The surface that this binder covered was built mostly from helices, with a small contribution from a loop, and it mixed hydrophobic side chains with histidines and charged groups. It belonged to an HTH arsR-type domain-containing protein from Armatimonadota. The binder was a nanobody (VHH) of 122 residues. All structures and changes in binding described here came from computation, with nothing measured at the bench.

Target sequence: MNDIVLLGKALSDPTRVRILHALLHSDLCVCEMVDALELGQSTLSAHLQTIRQAGIVETSRRHKMVSYSLAEEARQLIAPIFRLSEPALSADHRLTRDCSRIQERLGLRSHGQCIYGPGQLDRGEDTKK

Starting binder sequence: QVQLVESGGGLVQAGGSLRLSCAASGLTGFGARMGWFRQAPGKEREFVAAIRWSGSTYYADSVKGRFTISRDNSKNTQYLQMNSLKPEDTAVYYCAAILYPTSSYGEDFDYWGQGTQVTVSS

Backbone model:
Amino acid sequence: MNDIVLLGKALSDPTRVRILHALLHSDLCVCEMVDALELGQSTLSAHLQTIRQAGIVETSRRHKMVSYSLAEEARQLIAPIFRLSEPALSADHRLTRDCSRIQERLGLRSHGQCIYGPGQLDRGEDTKK
Amino acid sequence: QVQLVESGGGLVQAGGSLRLSCAASGLTGFGARMGWFRQAPGKEREFVAAIRWSGSTYYADSVKGRFTISRDNSKNTQYLQMNSLKPEDTAVYYCAAILYPTSSYGEDFDYWGQGTQVTVSS
């Protein structure tokens, strides 16, 4: 019972859906998620805490960075939901932008590790307002 | 609309090499896992190799040491380098991809290419 409720809580926020969507594709460090999802670090940390308390993610320390990944058991529950929604998710402009930015960050890894901190990339996309 | 397009198949003598390519289009980001299957006439489709978005790879026992899978995430393209080919490798080779896998190291895939013929003559 409690595991289902905590899963529901994790999925009940658009930002957490975006985080989980990203983690379905790859483990990510905090700096990659902050930059790719265009979130404030404190906002991201609060969402990650909610997701972690649900038992949905695992962390590992790789060199000097903390990496987040989906726990395999949670992936089995979450992936079918996203798969059933795939057409709507593919049409979603925010998720498309998220994926593009994630792909760019991951192409910048060195020997499989994150080397650029938050905001170290100039994409020319921060000129609004 | 996801489309997978294989290329690089053909006829080769036993002991030879081929490099297959699979370009994916219409993926929202990148396939979390891409892979290759093959099917010889009258046989079931069998798993050959897979590569995760992270670069981690795994292979069927029958091809380990001879085949190498790789991917270029920036192009949504994967490659299968096939060395030391045997007549038993003759099959139609299918590219596969999945966006939302239920496990990190599985053989489940949602999207399939049309296949490319590989023929290994003795």
């Amino acid at each position: 019972m409690n595991d289902i409720v905590l899963l529901g809580k994790a999925l009940s926020d658009p930002t957490r859906v975006r985080i989980l969507h990203a983690l379905l594709h790859s483990d990510l460090c905090v700096c990659e998620m902050v930059d790719a999802l265009e979130l404030g670090q404190s906002t991201l940390s609060a969402h990650l805490q909610t997701i972690r308390q649900a038992g949905i993610v695992e962390t590992s320390r790789r060199h000097k960075m903390v990496s987040y990944s989906l726990a395999e058991e949670a992936r089995q529950l979450i992936a079918p939901i996203f798969r059933l929604s795939e057409p709507a998710l593919s049409a979603d402009h925010r998720l498309t932008r998220d994926c593009s930015r994630i792909q760019e960050r991951l192409g910048l890894r060195s020997h499989g590790q994150c080397i650029y901190g938050p905001g170290q990339l100039d994409r020319g996309e921060d000129t609004k307002k | 609309q996801v489309q997978l397009v294989e290329s690089g198949g053909g006829l080769v003598q036993a002991g030879g090499s081929l490099r297959l390519s699979c370009a994916a289009s219409g993926l929202t980001g990148f396939g979390a896992r891409m892979g290759w299957f093959r099917q010889a006439p009258g046989k079931e489709r069998e798993f050959v190799a897979a590569i995760r978005w992270s670069g981690s790879t795994y292979y069927a026992d029958s091809v380990k040491g001879r085949f190498t899978i790789s991917r270029d995430n920036s192009k949504n393209t994967q490659y299968l380098q096939m060395n030391s080919l045997k007549p038993e490798d003759t099959a139609v080779y299918y590219c596969a991809a999945i966006l939302y896998p239920t496990s990190s190291y599985g053989e489940d895939f949602d999207y399939w290419g049309q296949g490319t013929q590989v023929t290994v003559s003795s």

Residues were numbered sequentially along each chain, not by an antibody scheme. In the starting model, the binder's CDR1 loop lay against target H25 and S90, CDR2 reached L106, and CDR3 ran across H21, L24 and the stretch from E72 to E86. Each mutant was made from the running best and compared with it.

Following I98E and L99K, both in CDR3, the binder was predicted to hold the target far less tightly. Binder I98 had only grazed target R83, and L99 had rested against E86. On paper, the edits placed an opposite charge beside each of these target residues, yet the mutant could not be docked with any confidence. Trading two hydrophobic side chains for charges may have disturbed the loop, although neither edit could be blamed alone. The starting design remained the running best.

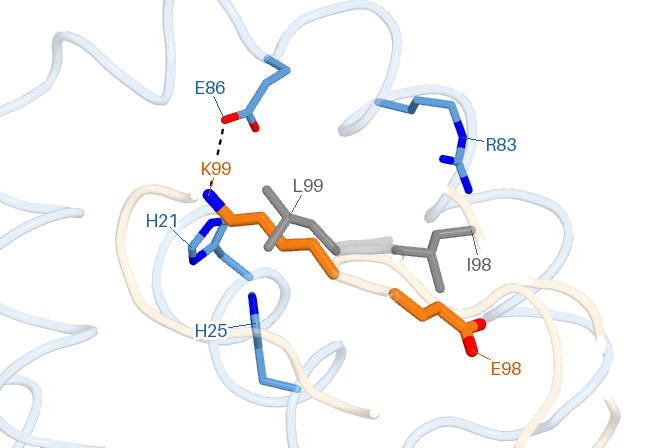
Binder edits I98E and L99K near target H21, H25, R83 and E86, with old side chains in gray, new ones in orange and target residues in blue. Here and below, any dashes link polar atoms that lie close in one sampled model; a bond that most other predictions lack is treated as absent in the text.

When W53V in CDR2 was examined, predicted binding was enhanced. The binder's tryptophan had leaned on target L106. Valine kept that contact and also met H25, despite being much smaller. A hydrophobic contact with L106 evidently did not require the large indole, and the smaller group may have let the loop settle nearer H25. This mutant became the running best.

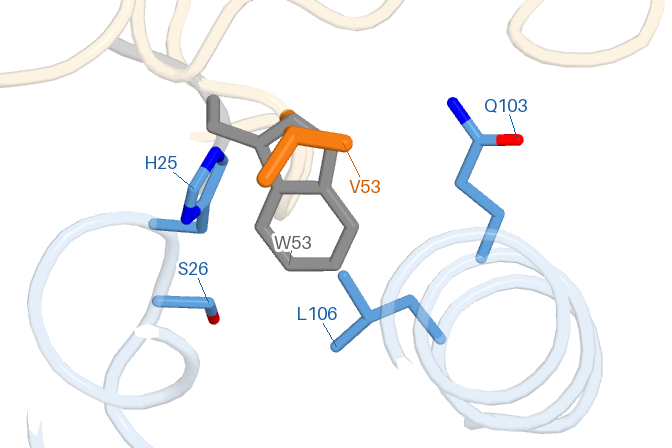
Binder edit W53V with target H25, S26, Q103 and L106.

Benchmarked against the running best, the D108Y mutant ranked lower for predicted binding. In the running best, D108 in CDR3 formed a salt bridge with target R83, whereas the uncharged tyrosine only brushed that arginine. Binder D110 gained some packing against R83, but Y111 lost its hydrogen bond to target E86. The likely lesson was that a ring beside an arginine made a poor substitute for a complementary charge. D108 was kept.

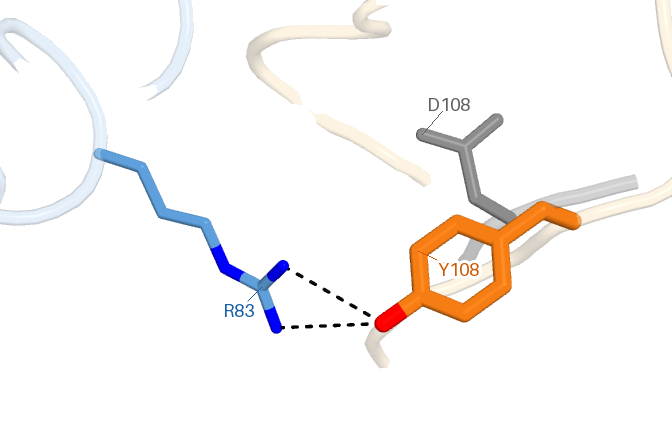
Binder edit D108Y with target R83.

Together, F30N in CDR1 and P101E in CDR3 lowered the predicted affinity sharply. Binder F30 had lain against target H25, C99 and Q103, while P101 made only light contact with L24, R75 and A79. No reliable complex emerged for the mutant. Asparagine gave up a broad nonpolar face, and glutamate removed proline's restraint on the backbone, so either edit could have been responsible. Both were discarded.

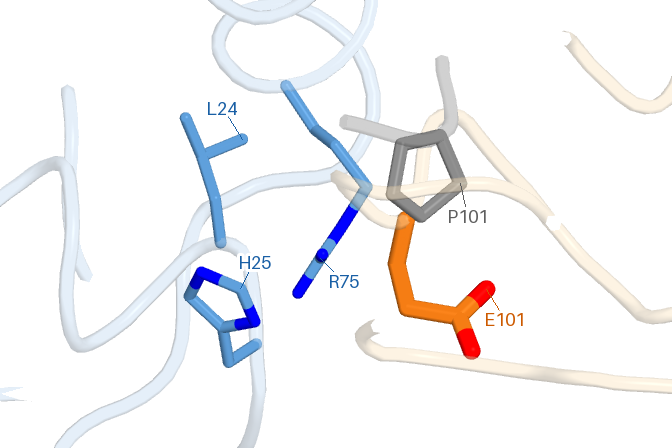
Binder edit P101E with target L24, H25 and R75.

What F30W and P101M did to modelled binding was to reduce it severely. These replacements were hydrophobic, but again the binder had no dependable placement, and the old contacts of F30 and P101 had no identifiable successors. Nonpolar character alone was therefore not enough for this pair of positions. The indole may have been too bulky, or methionine too flexible, and the running best stood.

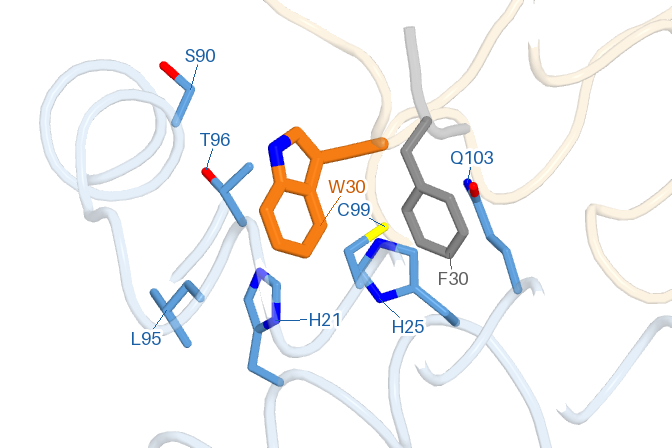
Binder edit F30W with target H21, H25, S90, L95, T96, C99 and Q103.

Predicted binding with Y100V, in CDR3, worsened drastically. Binder Y100 had hydrogen-bonded to target H21 and fitted among H21, L24, H25, F82, R83, E86 and L89, bridging parts of the target that were distant in sequence. With valine, the model found no trustworthy pose. Because this was a single edit, it pointed to Y100 as an anchor, presumably because a short, branched side chain could neither fill the site nor supply the hydrogen bond. The tyrosine stayed.

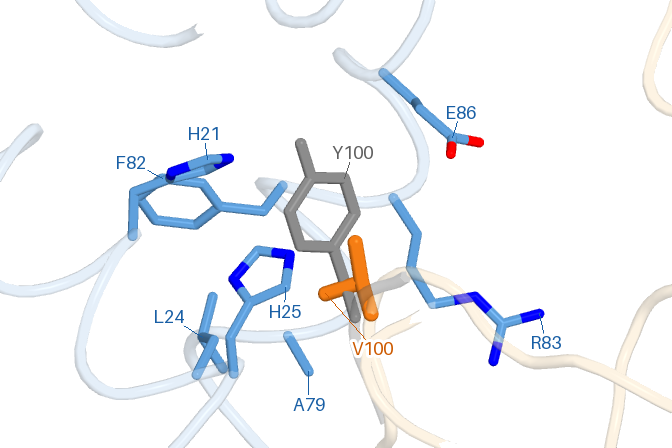
Binder edit Y100V with target H21, L24, H25, A79, F82, R83 and E86.

After P101L and D108N in CDR3, the binder was expected to bind much less tightly. Leucine engaged the target more than proline had, packing against R75 and forming a main-chain hydrogen bond with L24. Binder T28 and S103 also gained hydrogen bonds, to target E86 and E72 respectively. However, the neutral N108 lost the salt bridge to R83, binder Y100 drew away from E86 and L89, and T102 left P80. The new contacts apparently did not repay the lost charge pair and the loosened anchor, and the mutant was set aside.

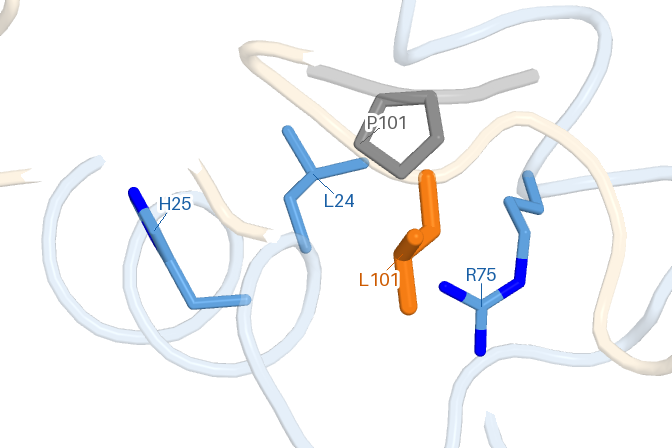
Binder edit P101L with target L24, H25 and R75.

The next mutant carried S104G and Y111L in CDR3, and computed binding was greatly diminished. Binder S104 had hydrogen-bonded to target E72 through both its side chain and its backbone, and Y111 to E86. Neither replacement kept a steady contact. Binder T102 picked up target Q76, but V53 lost H25 and Y100 lost L89. Each edit removed a hydroxyl that had served a glutamate, a plausible cause of the decline, although their shares could not be separated. Neither was retained.

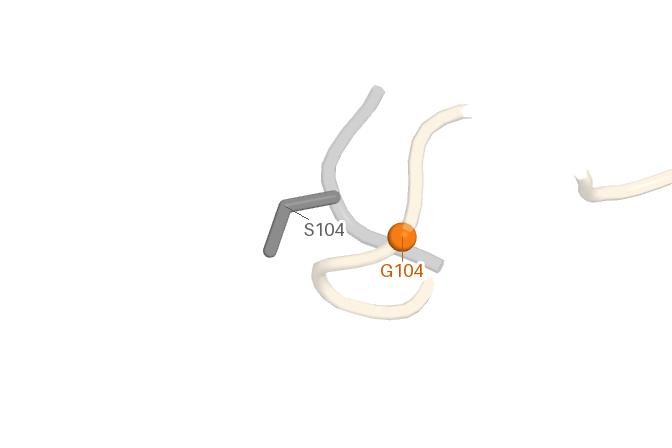
Binder edit S104G, with the old binder laid onto the new pose and no target residue near enough to be drawn.

Set against the running best, the mutant with A32Y in CDR1 and V53L in CDR2 placed lower in predicted binding. Both larger side chains kept the partners of their predecessors: target H25 for Y32, and H25 and L106 for L53. Elsewhere, binder Y111 lost its hydrogen bond to E86. The added bulk thus reached nothing new, but the local contacts offered no clear explanation for the drop. A32 and V53 remained.

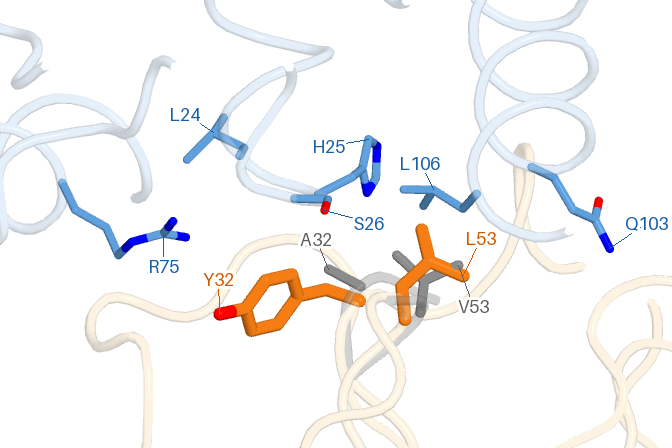
Binder edits A32Y and V53L with target L24, H25, S26, R75, Q103 and L106.

G29F in CDR1, combined with T102S in CDR3, raised the predicted affinity. Binder G29, having no side chain, had made no lasting contact. Phenylalanine spread across target H21, L89, S90, L95, T96 and C99, a largely nonpolar patch well suited to an aromatic ring. Meanwhile, S102 exchanged threonine's packing on P80 for glancing contacts with R75, Q76, A79, P80 and R83. The newly covered patch was the likelier source of the gain, though the edits were not tested apart. Both entered the running best.

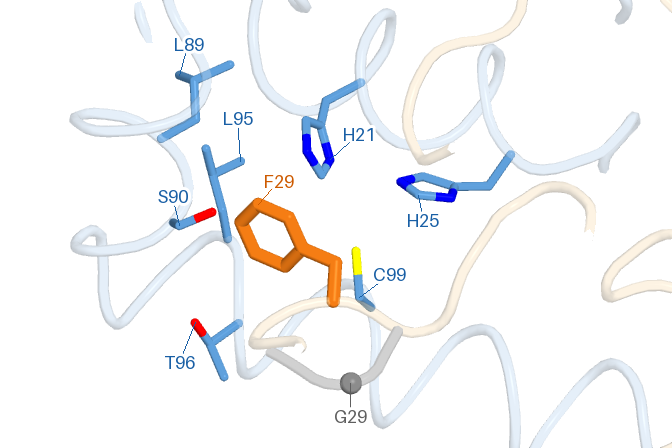
Binder edit G29F with target H21, H25, L89, S90, L95, T96 and C99, the old binder laid onto the new pose.

The effect of G31A in CDR1 and V53Y in CDR2 was to improve modelled binding. Neither glycine nor alanine at binder position 31 touched the target steadily. Y53 gave up valine's contact with H25, but kept L106 and added a hydrogen bond to Q103, which tyrosine could do by combining a nonpolar ring with a polar tip. Binder F29 gained H25 and lost T96, framework N73 stopped packing on Q103, and R52 came near the like-charged target R75. The hydrogen bond was a plausible benefit, but alanine might also have helped by stiffening CDR1. Both edits were carried forward.

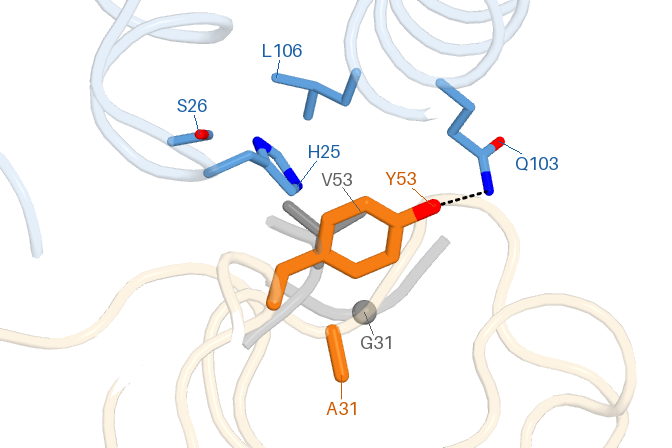
Binder edits G31A and V53Y with target H25, S26, Q103 and L106.

With A32Y in CDR1 and L99H in CDR3, predicted binding deteriorated steeply. Y32 again simply rested on target H25, while H99 scarcely reached E86, against which leucine had packed. The backbone of binder Y100 gained a hydrogen bond to R83, but F30 lost its backbone bond to H25, Y53 its bond to Q103, and R52 a salt bridge with target D27. Losses across CDR1 and CDR2 suggested that the binder had shifted on its site. The running best was unchanged.

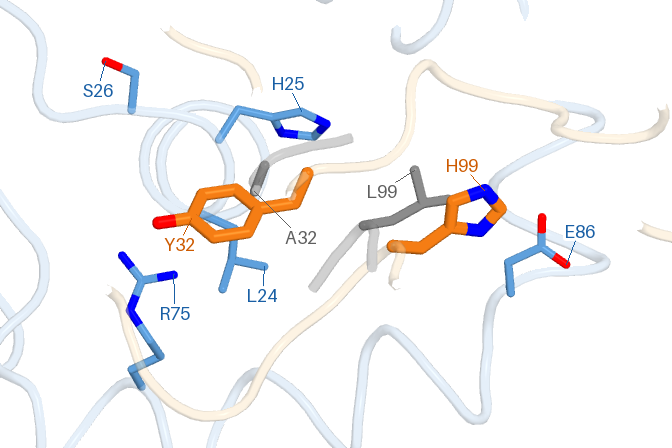
Binder edits A32Y and L99H with target L24, H25, S26, R75 and E86.

Following F29Y in CDR1 and S104M in CDR3, the binder was predicted to bind less tightly. F29 had sat among target H21, H25, L89, S90, L95 and C99, but tyrosine moved over to T96, C99, S100 and Q103. Binder F30 took up part of the vacated patch at the cost of H25 and I102, and T28 lost S90. Methionine packed on R75 but made none of serine's hydrogen bonds to E72. A hydroxyl may have been unwelcome in the nonpolar patch, missed beside the glutamate, or both. The edits were dropped.

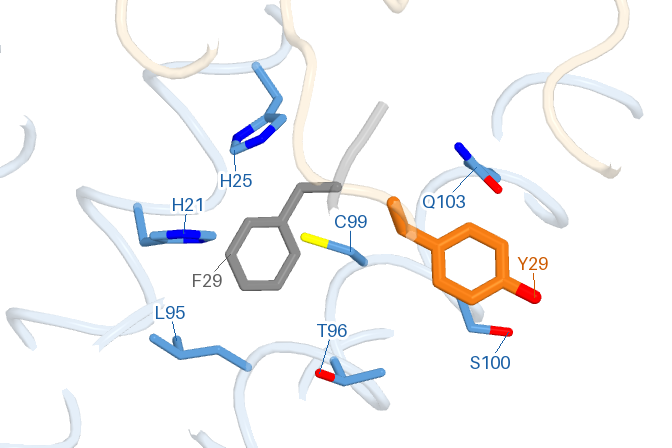
Binder edit F29Y with target H21, H25, L95, T96, C99, S100 and Q103.

When P101G in CDR3 was examined alone, computed binding was strongly diminished. Locally little changed, since glycine still skimmed target L24 and R75, losing only A79. Farther away, binder Y100 lost E86 and R52 lost its salt bridge to D27, while Y53, L99 and D110 made new contacts with Q103, H25 and R83 respectively. Proline probably served to shape the loop beside the Y100 anchor, which would also fit the poor results of the mutants carrying glutamate, methionine or leucine here. P101 was retained.

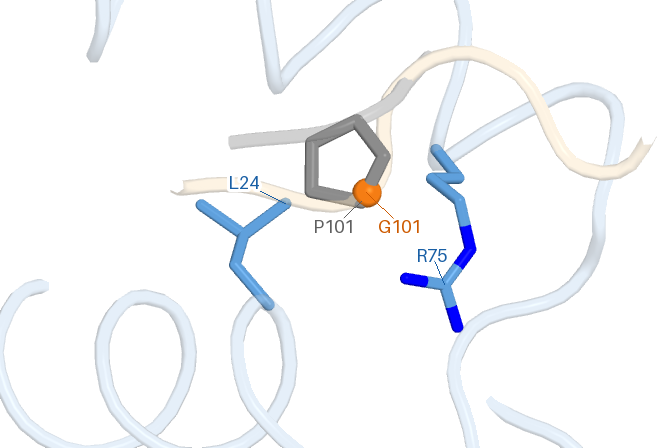
Binder edit P101G with target L24 and R75.

Compared with the running best, the mutant bearing F30M and A32D in CDR1 ranked far lower for predicted binding. F30 had packed against target H25, C99, I102 and Q103, with a backbone hydrogen bond to H25. Methionine merely brushed H25, and aspartate only grazed L24 and H25. Binder Y53 and N73 gained contacts around C99 and Q103, but F29 and Y100 both lost H25, and R52 lost D27. The packing around H25 seemed to have come apart, whether through the missing ring or the added charge. Neither edit was kept.

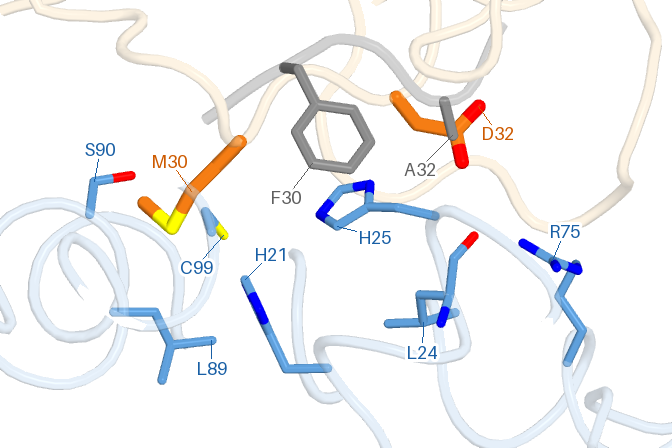
Binder edits F30M and A32D with target H21, L24, H25, R75, L89, S90 and C99.

On its own, F30L in CDR1 lowered the expected affinity. Leucine made only faint contact with target H25 and Q103, losing C99, I102 and the backbone hydrogen bond. Binder Y53 also lost its bond to Q103, although Y100 gained a backbone bond to R83. Together with the other replacements at this position, the result suggested that the site suited the particular size and flat shape of a phenyl ring. F30 stayed in place.

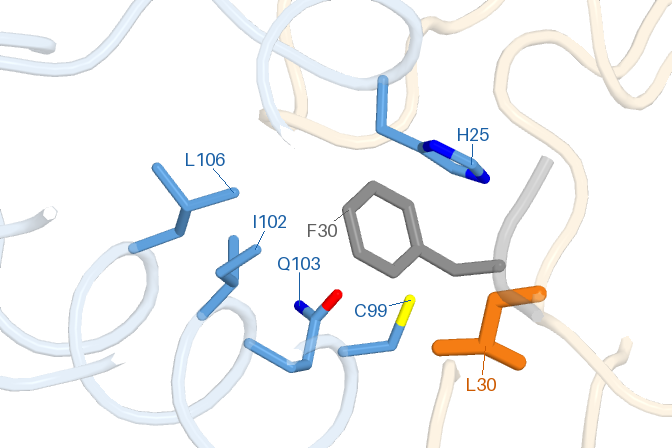
Binder edit F30L with target H25, C99, I102, Q103 and L106.

What Y100H in CDR3 did to predicted binding was to cut it drastically. Tyrosine had hydrogen-bonded to target H21 while packing against H21, L24, H25, F82, R83 and E86, and the histidine mutant yielded no credible complex. Histidine was aromatic and capable of hydrogen bonding, but it was probably too short and too polar to span this site. Y100 was kept.

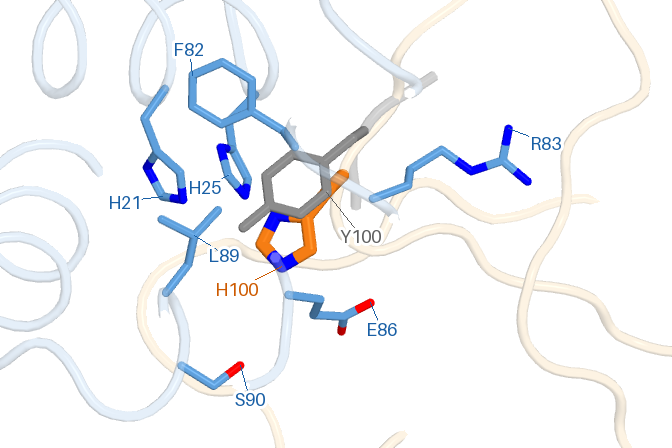
Binder edit Y100H with target H21, H25, F82, R83, E86, L89 and S90, the mutant laid onto the earlier design's pose.

Modelled binding with L99I and Y100W in CDR3 worsened. Tryptophan preserved the tyrosine's contacts, reached target L89 and added hydrogen bonds to H25 and, through its backbone, R83. Binder S102 also bonded to R83, and R52 moved away from R75. Isoleucine, however, lost leucine's packing on E86 and only skimmed L24 and H25. The contacts, mostly gains, did not readily explain the decline. The site appeared to accommodate a large ring better than valine or histidine, but the cost could have come from either edit, and neither was adopted.

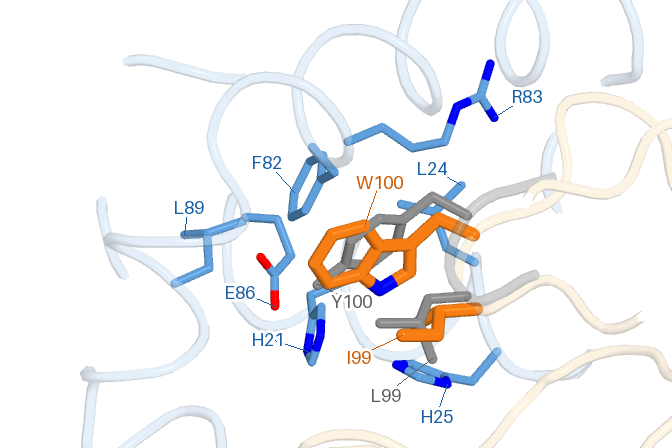
Binder edits L99I and Y100W with target H21, L24, H25, F82, R83, E86 and L89.

The best design overall therefore differed from the start by G29F, G31A, W53Y and T102S. It ranked far above the starting binder for predicted binding, and its interface was modelled with confidence.

Final binder sequence: QVQLVESGGGLVQAGGSLRLSCAASGLTFFAARMGWFRQAPGKEREFVAAIRYSGSTYYADSVKGRFTISRDNSKNTQYLQMNSLKPEDTAVYYCAAILYPSSSYGEDFDYWGQGTQVTVSS

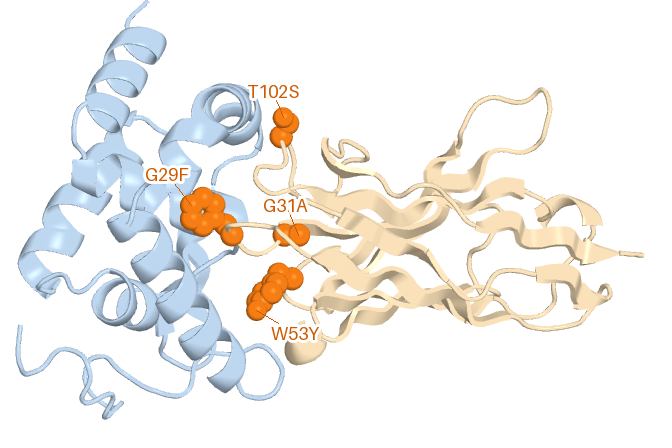
The whole final complex, with the target in pale blue, the binder in pale orange and the side chains that differ from the start as orange spheres.

Against this target, the predictions favored a binder built around aromatic side chains near H21 and H25. Binder position 100 was best served by tyrosine, filling the site lined by target L24 and F82 and hydrogen-bonding to H21. Phenylalanine was favored at position 29, over the L89 and L95 patch, and at position 30, against H25, C99 and I102. Position 53 did best in a design with tyrosine, which both covered L106 and bonded to Q103.

Around this core, the predictions favored proline at binder position 101, a serine at 104 for target E72, and aspartate at 108, with D110 also pairing with target R83. Designs keeping A32 and L99 fared better, although those positions were only changed alongside others. The changes to avoid were shrinking the rings at 30 and 100, replacing the proline, and removing the partners of the target's charged residues. Additional contacts were seldom predicted to help when they came at the expense of established ones.